Side-chain swaps in a minibinder against ribosome-associated inhibitor A

The target was ribosome-associated inhibitor A from Vibrio.

Target sequence: MKVNITGKNINITSAIRTHIESKFKKLEKWQVDIISCQACFSEEPNKQMKFEAVITVPKGKLVASAVHEDLYAAVNEVEQKLERQLNKLRHKPEARRAEKLEPEEIEAE

Starting binder sequence: SRIARLRRRHRRIKRRIKRIASILIARVRRRYGEGEEGKRRILKIEDAKLALSFAASDALEELVAAQ

Backbone model:
């Protein structure tokens, strides 16, 4: 899966790009058509790094972010957050084209 | 505990990767100096270090999930 990756004051090397694309490939296993995926690393205080990703699906956009000292952990957490959001979209495929699904607020019922 | 042993092994592997990369970088600097070839080789070593660290962390995740 192609991920458009940018870094604020961070060099996005081949290893970083390959890792993100490999982790995000898990998102393809859901029954939701992913139109595009954009991600950004940025610096935070105290050696922390913020990783943020936005995936575009037919019904809108799913957003997740995480802050960690470890790049691996930040990417992993974002991928897992996006998986949970995708799973909720798949949870009600027949009710109505998921236009009733409100990201994250479904858990608030 | 099995998970604790796996995490200790993972930390050891990551330290070894860092040490090997340091040794290789020092060797490149001695042989090629500050020139463009030396810089290019060091960048490749740094990127390989990161790739190996990611692979080790992936392996840990798979082993922990199998517990």
């Amino acid at each position: 899966m192609k991920v458009n990756i940018t870094g604020k004051n961070i060099n996005i090397t081949s290893a970083i790009r390959t890792h993100i694309e490999s982790k995000f490939k898990k998102l393809e296993k859901w029954q939701v058509d992913i139109i595009s995926c954009q991600a950004c690393f940025s610096e935070e205080p105290n050696k922390q790094m913020k990783f943020e990703a936005v995936i575009t699906v037919p019904k809108g956009k799913l957003v997740a972010s995480a802050v960690h000292e470890d790049l691996y952990a930040a990417v992993n957490e974002v991928e897992q957050k996006l998986e949970r959001q995708l799973n909720k979209l798949r949870h009600k495929p027949e009710a109505r084209r998921a236009e009733k699904l409100e990201p994250e607020e479904i858990e608030a019922e | 505990s099995r998970i604790a042993r796996l995490r200790r092994r993972h930390r050891r592997i990551k330290r070894r990767i860092k040490r090997i990369a340091s040794i290789l970088i020092a060797r490149v600097r001695r042989r090629y100096g500050e020139g463009e070839e030396g810089k290019r080789r060091i960048l490749k070593i740094e990127d390989a270090k990161l790739a190996l660290s990611f692979a080790a962390s992936d392996a840990l995740e798979e082993l922990v999930a199998a517990q």

All structures and binding effects described here were inferred by computation, and none was measured.

The first mutant, Phe54Leu/Ser57Arg/Glu61Leu, was predicted to be a far weaker binder than the starting design, which remained the reference. On the binder's second helix, Phe54 had rested against target Ala15, Ile16, His19 and Tyr72, and Ser57 had also met Tyr72. Binder Glu61 had formed a salt bridge with target Lys23 and hydrogen bonds to Tyr72 and Asn76. The mutant could not be placed reliably on the target, and no single swap could be blamed.

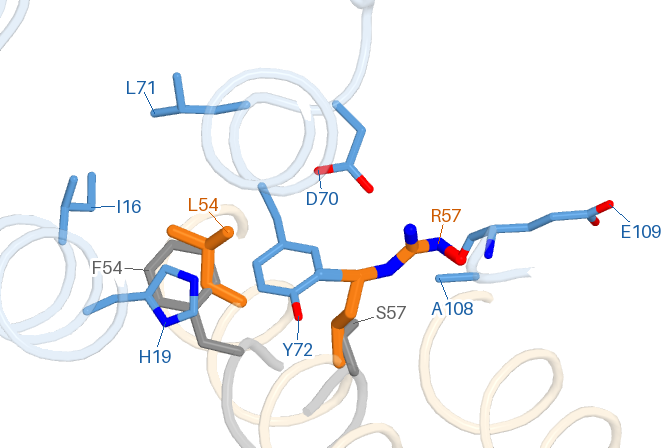
Phe54Leu and Ser57Arg near target Ile16, His19 and Tyr72, with old side chains in gray, new ones in orange and target residues in blue. Each close-up shows one of several predicted models, with close polar atoms joined by dashes; the description keeps to bonds found in a majority of the models.

Predicted binding under Ser22Ala/Ser57Asp/Leu60Phe was improved, and this mutant became the reference. Binder positions 22, on the first helix, and 60, on the second, had no lasting contact with the target before or after. Asp57 still lay against target Tyr72, but lacked the serine's backbone hydrogen bond and brought a negative charge close to target Asp70. The contacts did not explain the gain.

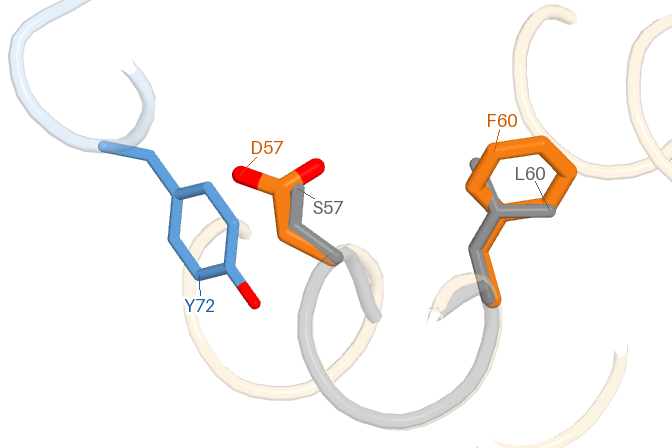
Ser57Asp and Leu60Phe, shown with target Tyr72.

The computed binding call for Asp57Gln/Asp58Gly/Glu61Ala was a large loss. Binder Asp58 and Glu61 had each paired with target Lys23 and hydrogen-bonded to Tyr72, which neither glycine nor alanine can do through a side chain. No dependable bound arrangement emerged. Removing these acids was a plausible cause, and glycine may also have loosened the helix.

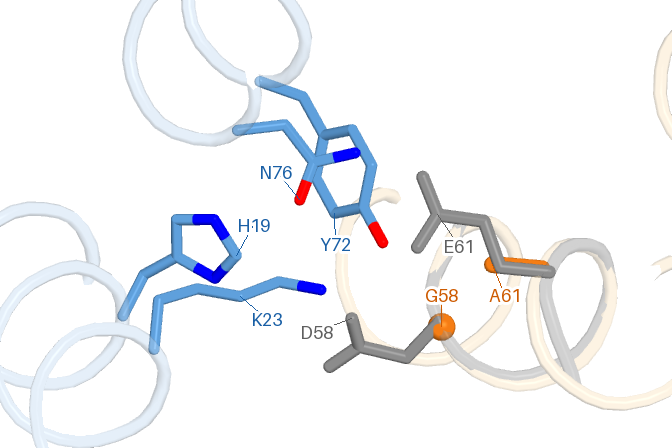
Asp58Gly and Glu61Ala overlaid on the reference pose, near target Lys23, Tyr72 and Asn76.

The Asp57Trp/Asp58Gln/Glu61His mutant was modelled as a much weaker binder than the reference, with its position on the target unresolved. Glutamine and histidine can form hydrogen bonds, but lack the negative charge that binder Asp58 and Glu61 had offered target Lys23. Polarity alone may have been insufficient, although a bulky tryptophan beside target Tyr72 could also have interfered.

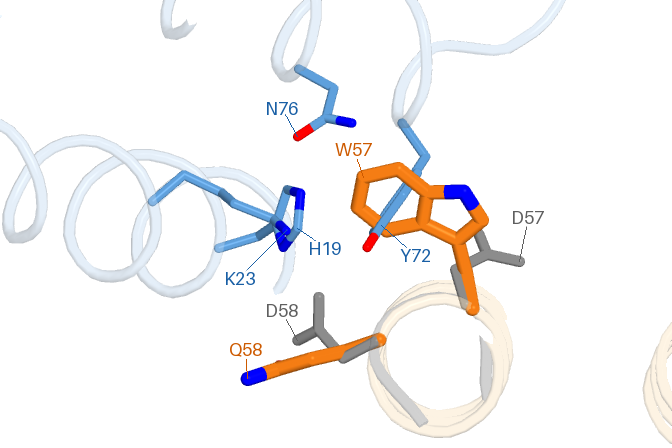
Asp57Trp and Asp58Gln overlaid on the reference pose, near target His19, Lys23 and Tyr72.

Binding under Ala51Lys/Asp57Val/Glu61Lys was predicted to be severely impaired. Binder Ala51 had only grazed target Ala15, and Asp57 had leaned on target Tyr72. Reversing the charge at binder position 61 replaced a partner of target Lys23 with a residue likely to repel it. That explanation remained an inference, since the mutant gave no trustworthy complex.

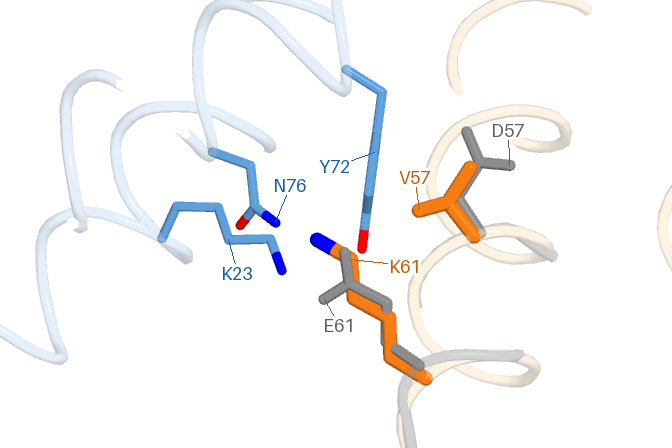
Glu61Lys and Asp57Val overlaid on the reference pose, near target Lys23, Tyr72 and Asn76.

The binding call for Arg27Leu/Leu43Glu/Leu50Trp was a predicted gain, and all three swaps entered the reference. Binder Leu50, on the second helix, had contacted target Ala15 and Ile16, whereas tryptophan lay against Ile16 and Leu71. Binder position 27 still made no steady contact, and Glu43 brushed target Asn11. Elsewhere, Lys14 on the binder's first helix gained a salt bridge to target Asp70, while binder Asp47 lost its packing against target Ala15 and gained a hydrogen bond to the backbone of target Ser14. The broad indole ring may have covered the hydrophobic patch better, but its contribution was not isolated.

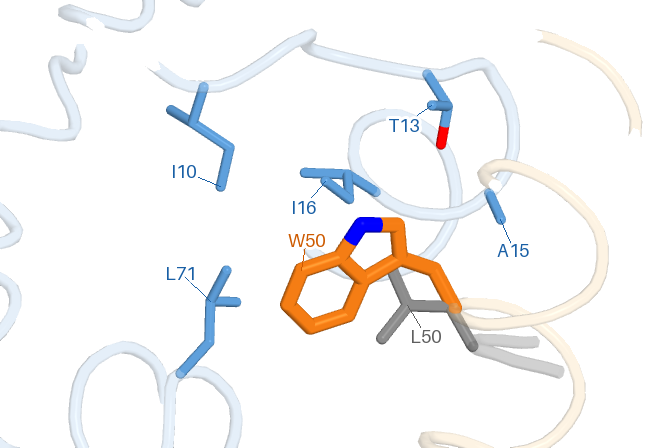
Leu50Trp among target Thr13, Ala15, Ile16 and Leu71.

The Lys14Arg/Asp57Gly/Asp58Lys mutant was expected to bind far more weakly than the reference. Binder Arg14 still touched target Asp70, but its salt bridge went to target Glu69. Binder Gly57 only skimmed target Asp70 and Tyr72. Lys58 stayed against Tyr72 while losing the aspartate's hydrogen bond to it and the salt bridge to target Lys23. This suggested that packing at position 58 could not replace the acid's polar contacts, though the other swaps may have contributed.

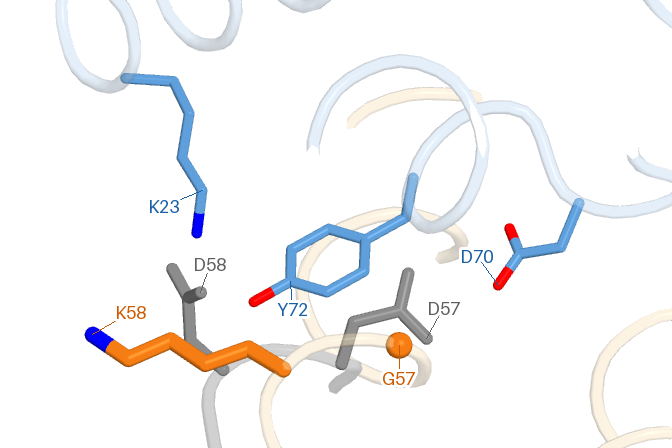
Asp58Lys and Asp57Gly beside target Lys23, Asp70 and Tyr72.

Modelled binding under Glu46His/Phe54Arg/Asp57Val was greatly impaired, and no reliable placement was found. Binder Glu46 had made only glancing contact with target Asn11, but Phe54 had nestled among target Ala15, Ile16, His19, Leu71 and Tyr72. Burying a charged arginine in those largely nonpolar surroundings would probably be costly.

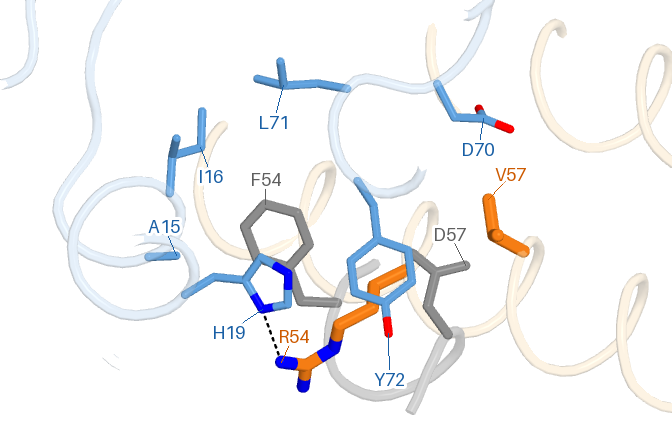
Phe54Arg and Asp57Val near target Ile16, His19, Leu71 and Tyr72.

The predicted call for Phe54Ile/Asp57His/Asp58Gln was a large loss of binding. Isoleucine kept binder position 54 hydrophobic but replaced a flat ring with a shorter, branched group, while Gln58 gave up the charge facing target Lys23. All three replaced residues had touched target Tyr72, so the fit around it may have suffered. The new contacts were too uncertain to read.

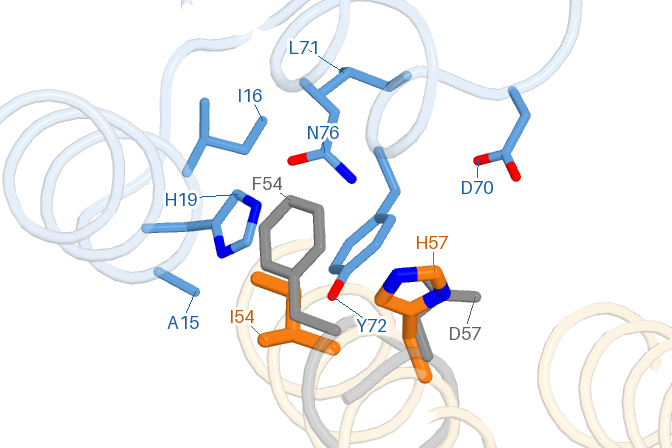
Phe54Ile and Asp57His overlaid on the reference pose, near target Ile16, His19, Asp70 and Tyr72.

The Asp47His/Phe54Met/Asp57Arg mutant was computed to be a far weaker binder than the reference and had no convincing bound pose. Binder Asp47 had hydrogen-bonded to target Thr13 and the backbone of target Ser14 and Ala15, at the start of a helix, where a small acid is often well suited. Histidine may have fitted that spot poorly, and flexible methionine may have been a poor substitute for the ring at position 54.

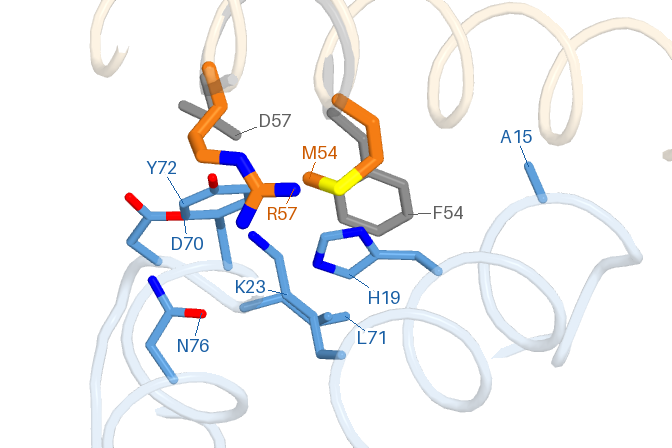
Phe54Met and Asp57Arg overlaid on the reference pose, near target His19, Asp70 and Tyr72.

Binding under Glu46Asp/Ala51Tyr/Phe54Arg was sharply impaired in the prediction, which left the complex ill defined. Binder position 57 was unchanged this time, adding to the suspicion that arginine did not suit the site of Phe54. However, tyrosine at binder position 51 could also have crowded target Ala15, which the alanine had touched lightly.

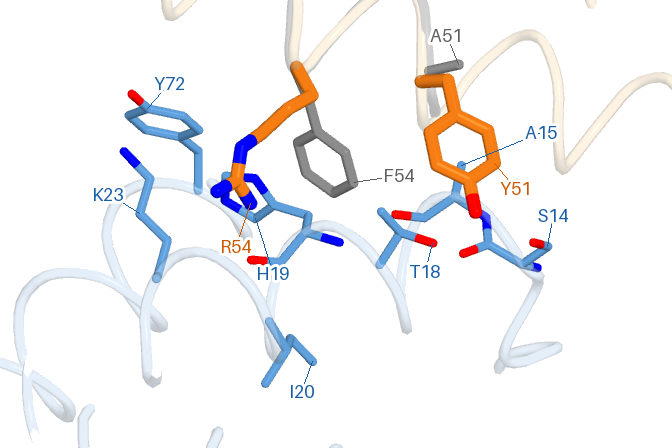
Phe54Arg and Ala51Tyr overlaid on the reference pose, near target Ala15, Thr18, His19 and Tyr72.

The computed binding call for Gly38Ala/Asp57Ser/Ala59Phe was a gain, making this mutant the reference. The restored binder Ser57 kept contact with target Tyr72 without placing a like charge beside target Asp70. Binder positions 38 and 59, both on the second helix, made no persistent target contact in either form. Relief of repulsion may have helped, as may alanine's greater helix preference over glycine. Neither effect was isolated, and the opposite swap at position 57 had also been part of a gain.

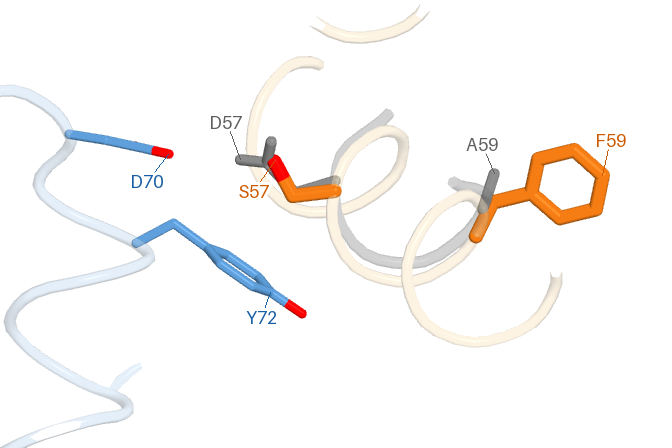
Asp57Ser and Ala59Phe, shown with target Asp70 and Tyr72.

The Lys14Asn/Asp47Asn/Trp50Tyr mutant was predicted to be a weaker binder than the reference. Binder Asn14 lost the salt bridge to target Asp70, and Tyr50 retained target Ile16 but no longer reached Leu71. Binder Asn47 preserved the aspartate's hydrogen bonds and added another to target Ser14. The contacts therefore pointed toward positions 14 and 50, although losing the charge at 47 might also have mattered.

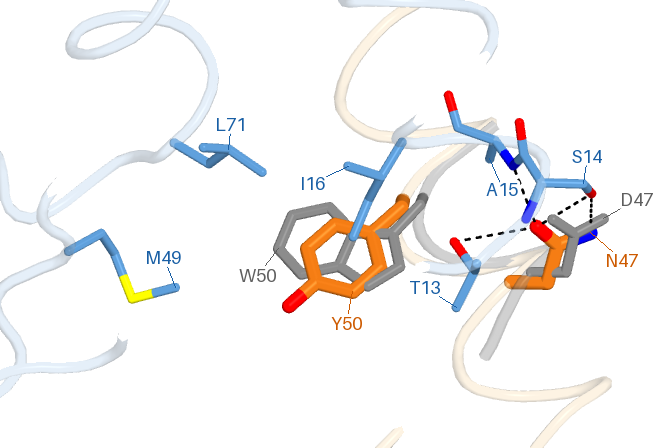
Asp47Asn and Trp50Tyr near target Thr13, Ser14, Ile16 and Leu71.

Predicted binding under Glu43Asp/Trp50Glu/Asp58Leu was heavily impaired, with no credible docked arrangement. Binder Glu43 had been marginal, just reaching target Asn11. The other swaps appeared to invert the chemistry of their sites: an acid replaced the ring covering target Ile16 and Leu71, and a hydrocarbon replaced an acid engaging target Lys23 and Tyr72.

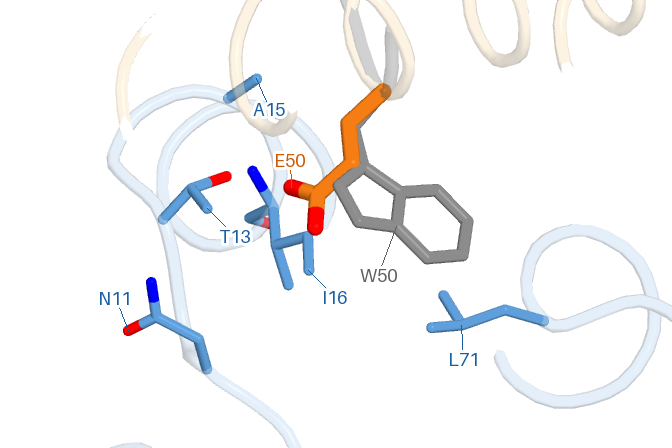
Trp50Glu overlaid on the reference pose, near target Ala15, Ile16 and Leu71.

The modelled binding call for Asp47Ala/Asp58Gly/Glu61Leu was a large loss. These swaps removed carboxylates at both ends of the binder's contact strip, facing target Thr13 at one end and target Lys23, Tyr72 and Asn76 at the other. The mutant could not be positioned with confidence, suggesting that binder Trp50 and Phe54 needed the flanking polar contacts.

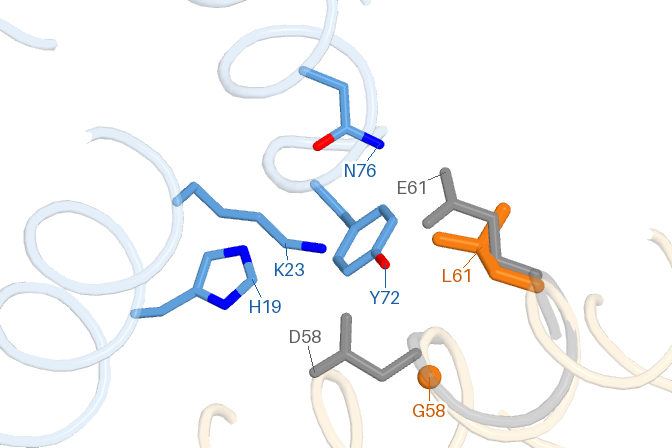
Glu61Leu and Asp58Gly overlaid on the reference pose, near target Lys23, Tyr72 and Asn76.

The Lys14Tyr/Trp50Ser/Asp58Phe mutant was expected to be a much weaker binder than the reference, and its bound geometry was uncertain. Neutral rings at binder positions 14 and 58 could not reproduce the salt bridges to target Asp70 and Lys23. Serine was probably also too small and polar to cover target Ile16 and Leu71.

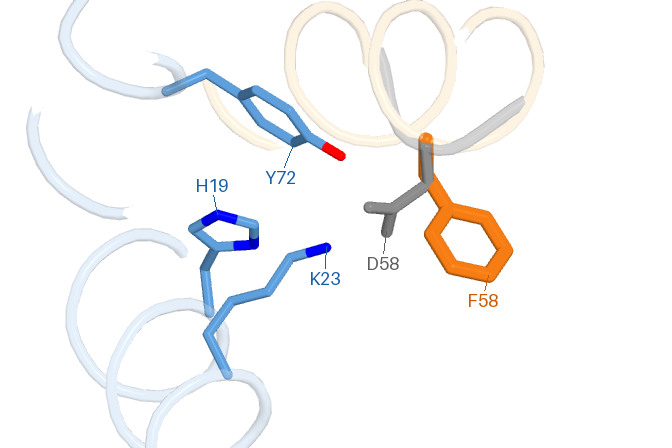
Asp58Phe overlaid on the reference pose, near target His19, Lys23 and Tyr72.

Computed binding under Lys14Gln/Glu43Ile/Phe54Met was strongly impaired. The binder's acids at 47, 58 and 61 all remained, yet no well-supported complex resulted. Losing the charge opposite target Asp70 and the ring beside target His19 and Tyr72 seemed likelier causes than altering the faint contact with target Asn11.

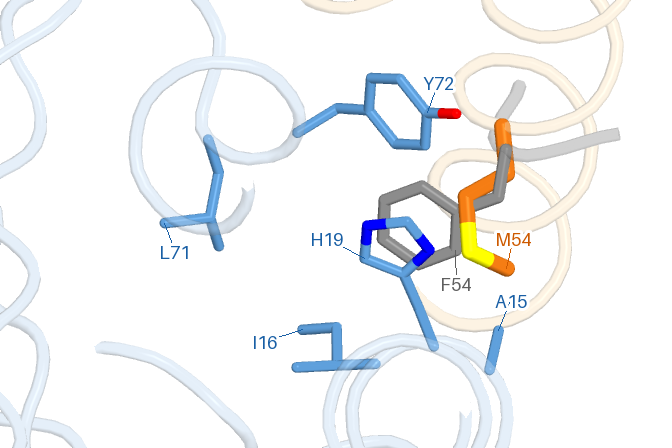
Phe54Met among target Ala15, Ile16, His19, Leu71 and Tyr72.

The binding call for Trp50Phe/Phe54Leu/Ser57Tyr was a large predicted loss, with no dependable placement. Binder positions 50 and 54 stayed hydrophobic but shrank, while position 57 grew beside target Tyr72. Side-chain size and shape therefore seemed to matter here, although reduced coverage of target Ile16 and Leu71 could not be separated from possible crowding at Tyr72.

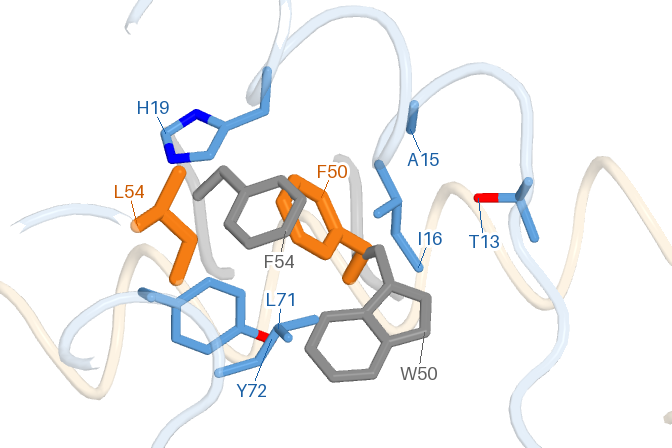
Trp50Phe and Phe54Leu near target Ile16, His19, Leu71 and Tyr72.

The best design was the reference established by Gly38Ala/Asp57Ser/Ala59Phe. It carried Ser22Ala, Arg27Leu, Gly38Ala, Leu43Glu, Leu50Trp, Ala59Phe and Leu60Phe, with position 57 back at its original serine. It was predicted to be far better than the start, and its interface was modelled with confidence.

Final binder sequence: SRIARLRRRHRRIKRRIKRIAAILIALVRRRYGEGEEAKRRIEKIEDAKWALSFAASDFFEELVAAQ

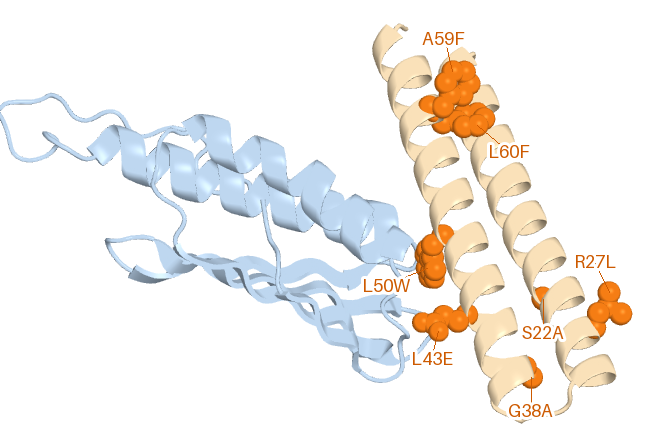
The whole final complex, with the target in pale blue, the binder in pale orange and side chains that differ from the start as orange spheres.

Against this target, the predictions favored a binder helix with large aromatic side chains flanked by polar contacts. Binder Trp50 covered target Ile16 and Leu71, and binder Phe54 sat among target Ala15, Ile16, His19, Leu71 and Tyr72. On one side, binder Asp58 and Glu61 supplied acids for target Lys23 and hydrogen bonds to Tyr72, with Glu61 also reaching target Asn76. On the other, binder Asp47 offered a compact hydrogen-bonding group to target Thr13 and the nearby backbone, contacts that asparagine could also make. Binder Lys14 complemented target Asp70, and a small, neutral Ser57 fitted against target Tyr72, although aspartate was tolerated there.

The predictions disfavored mutants that replaced Phe54, shrank Trp50, replaced Lys14, or removed or reversed the charge at binder positions 58 and 61. Because every mutant combined several swaps, these preferences rested on recurring patterns and modelled contacts, and the share of each residue remained uncertain.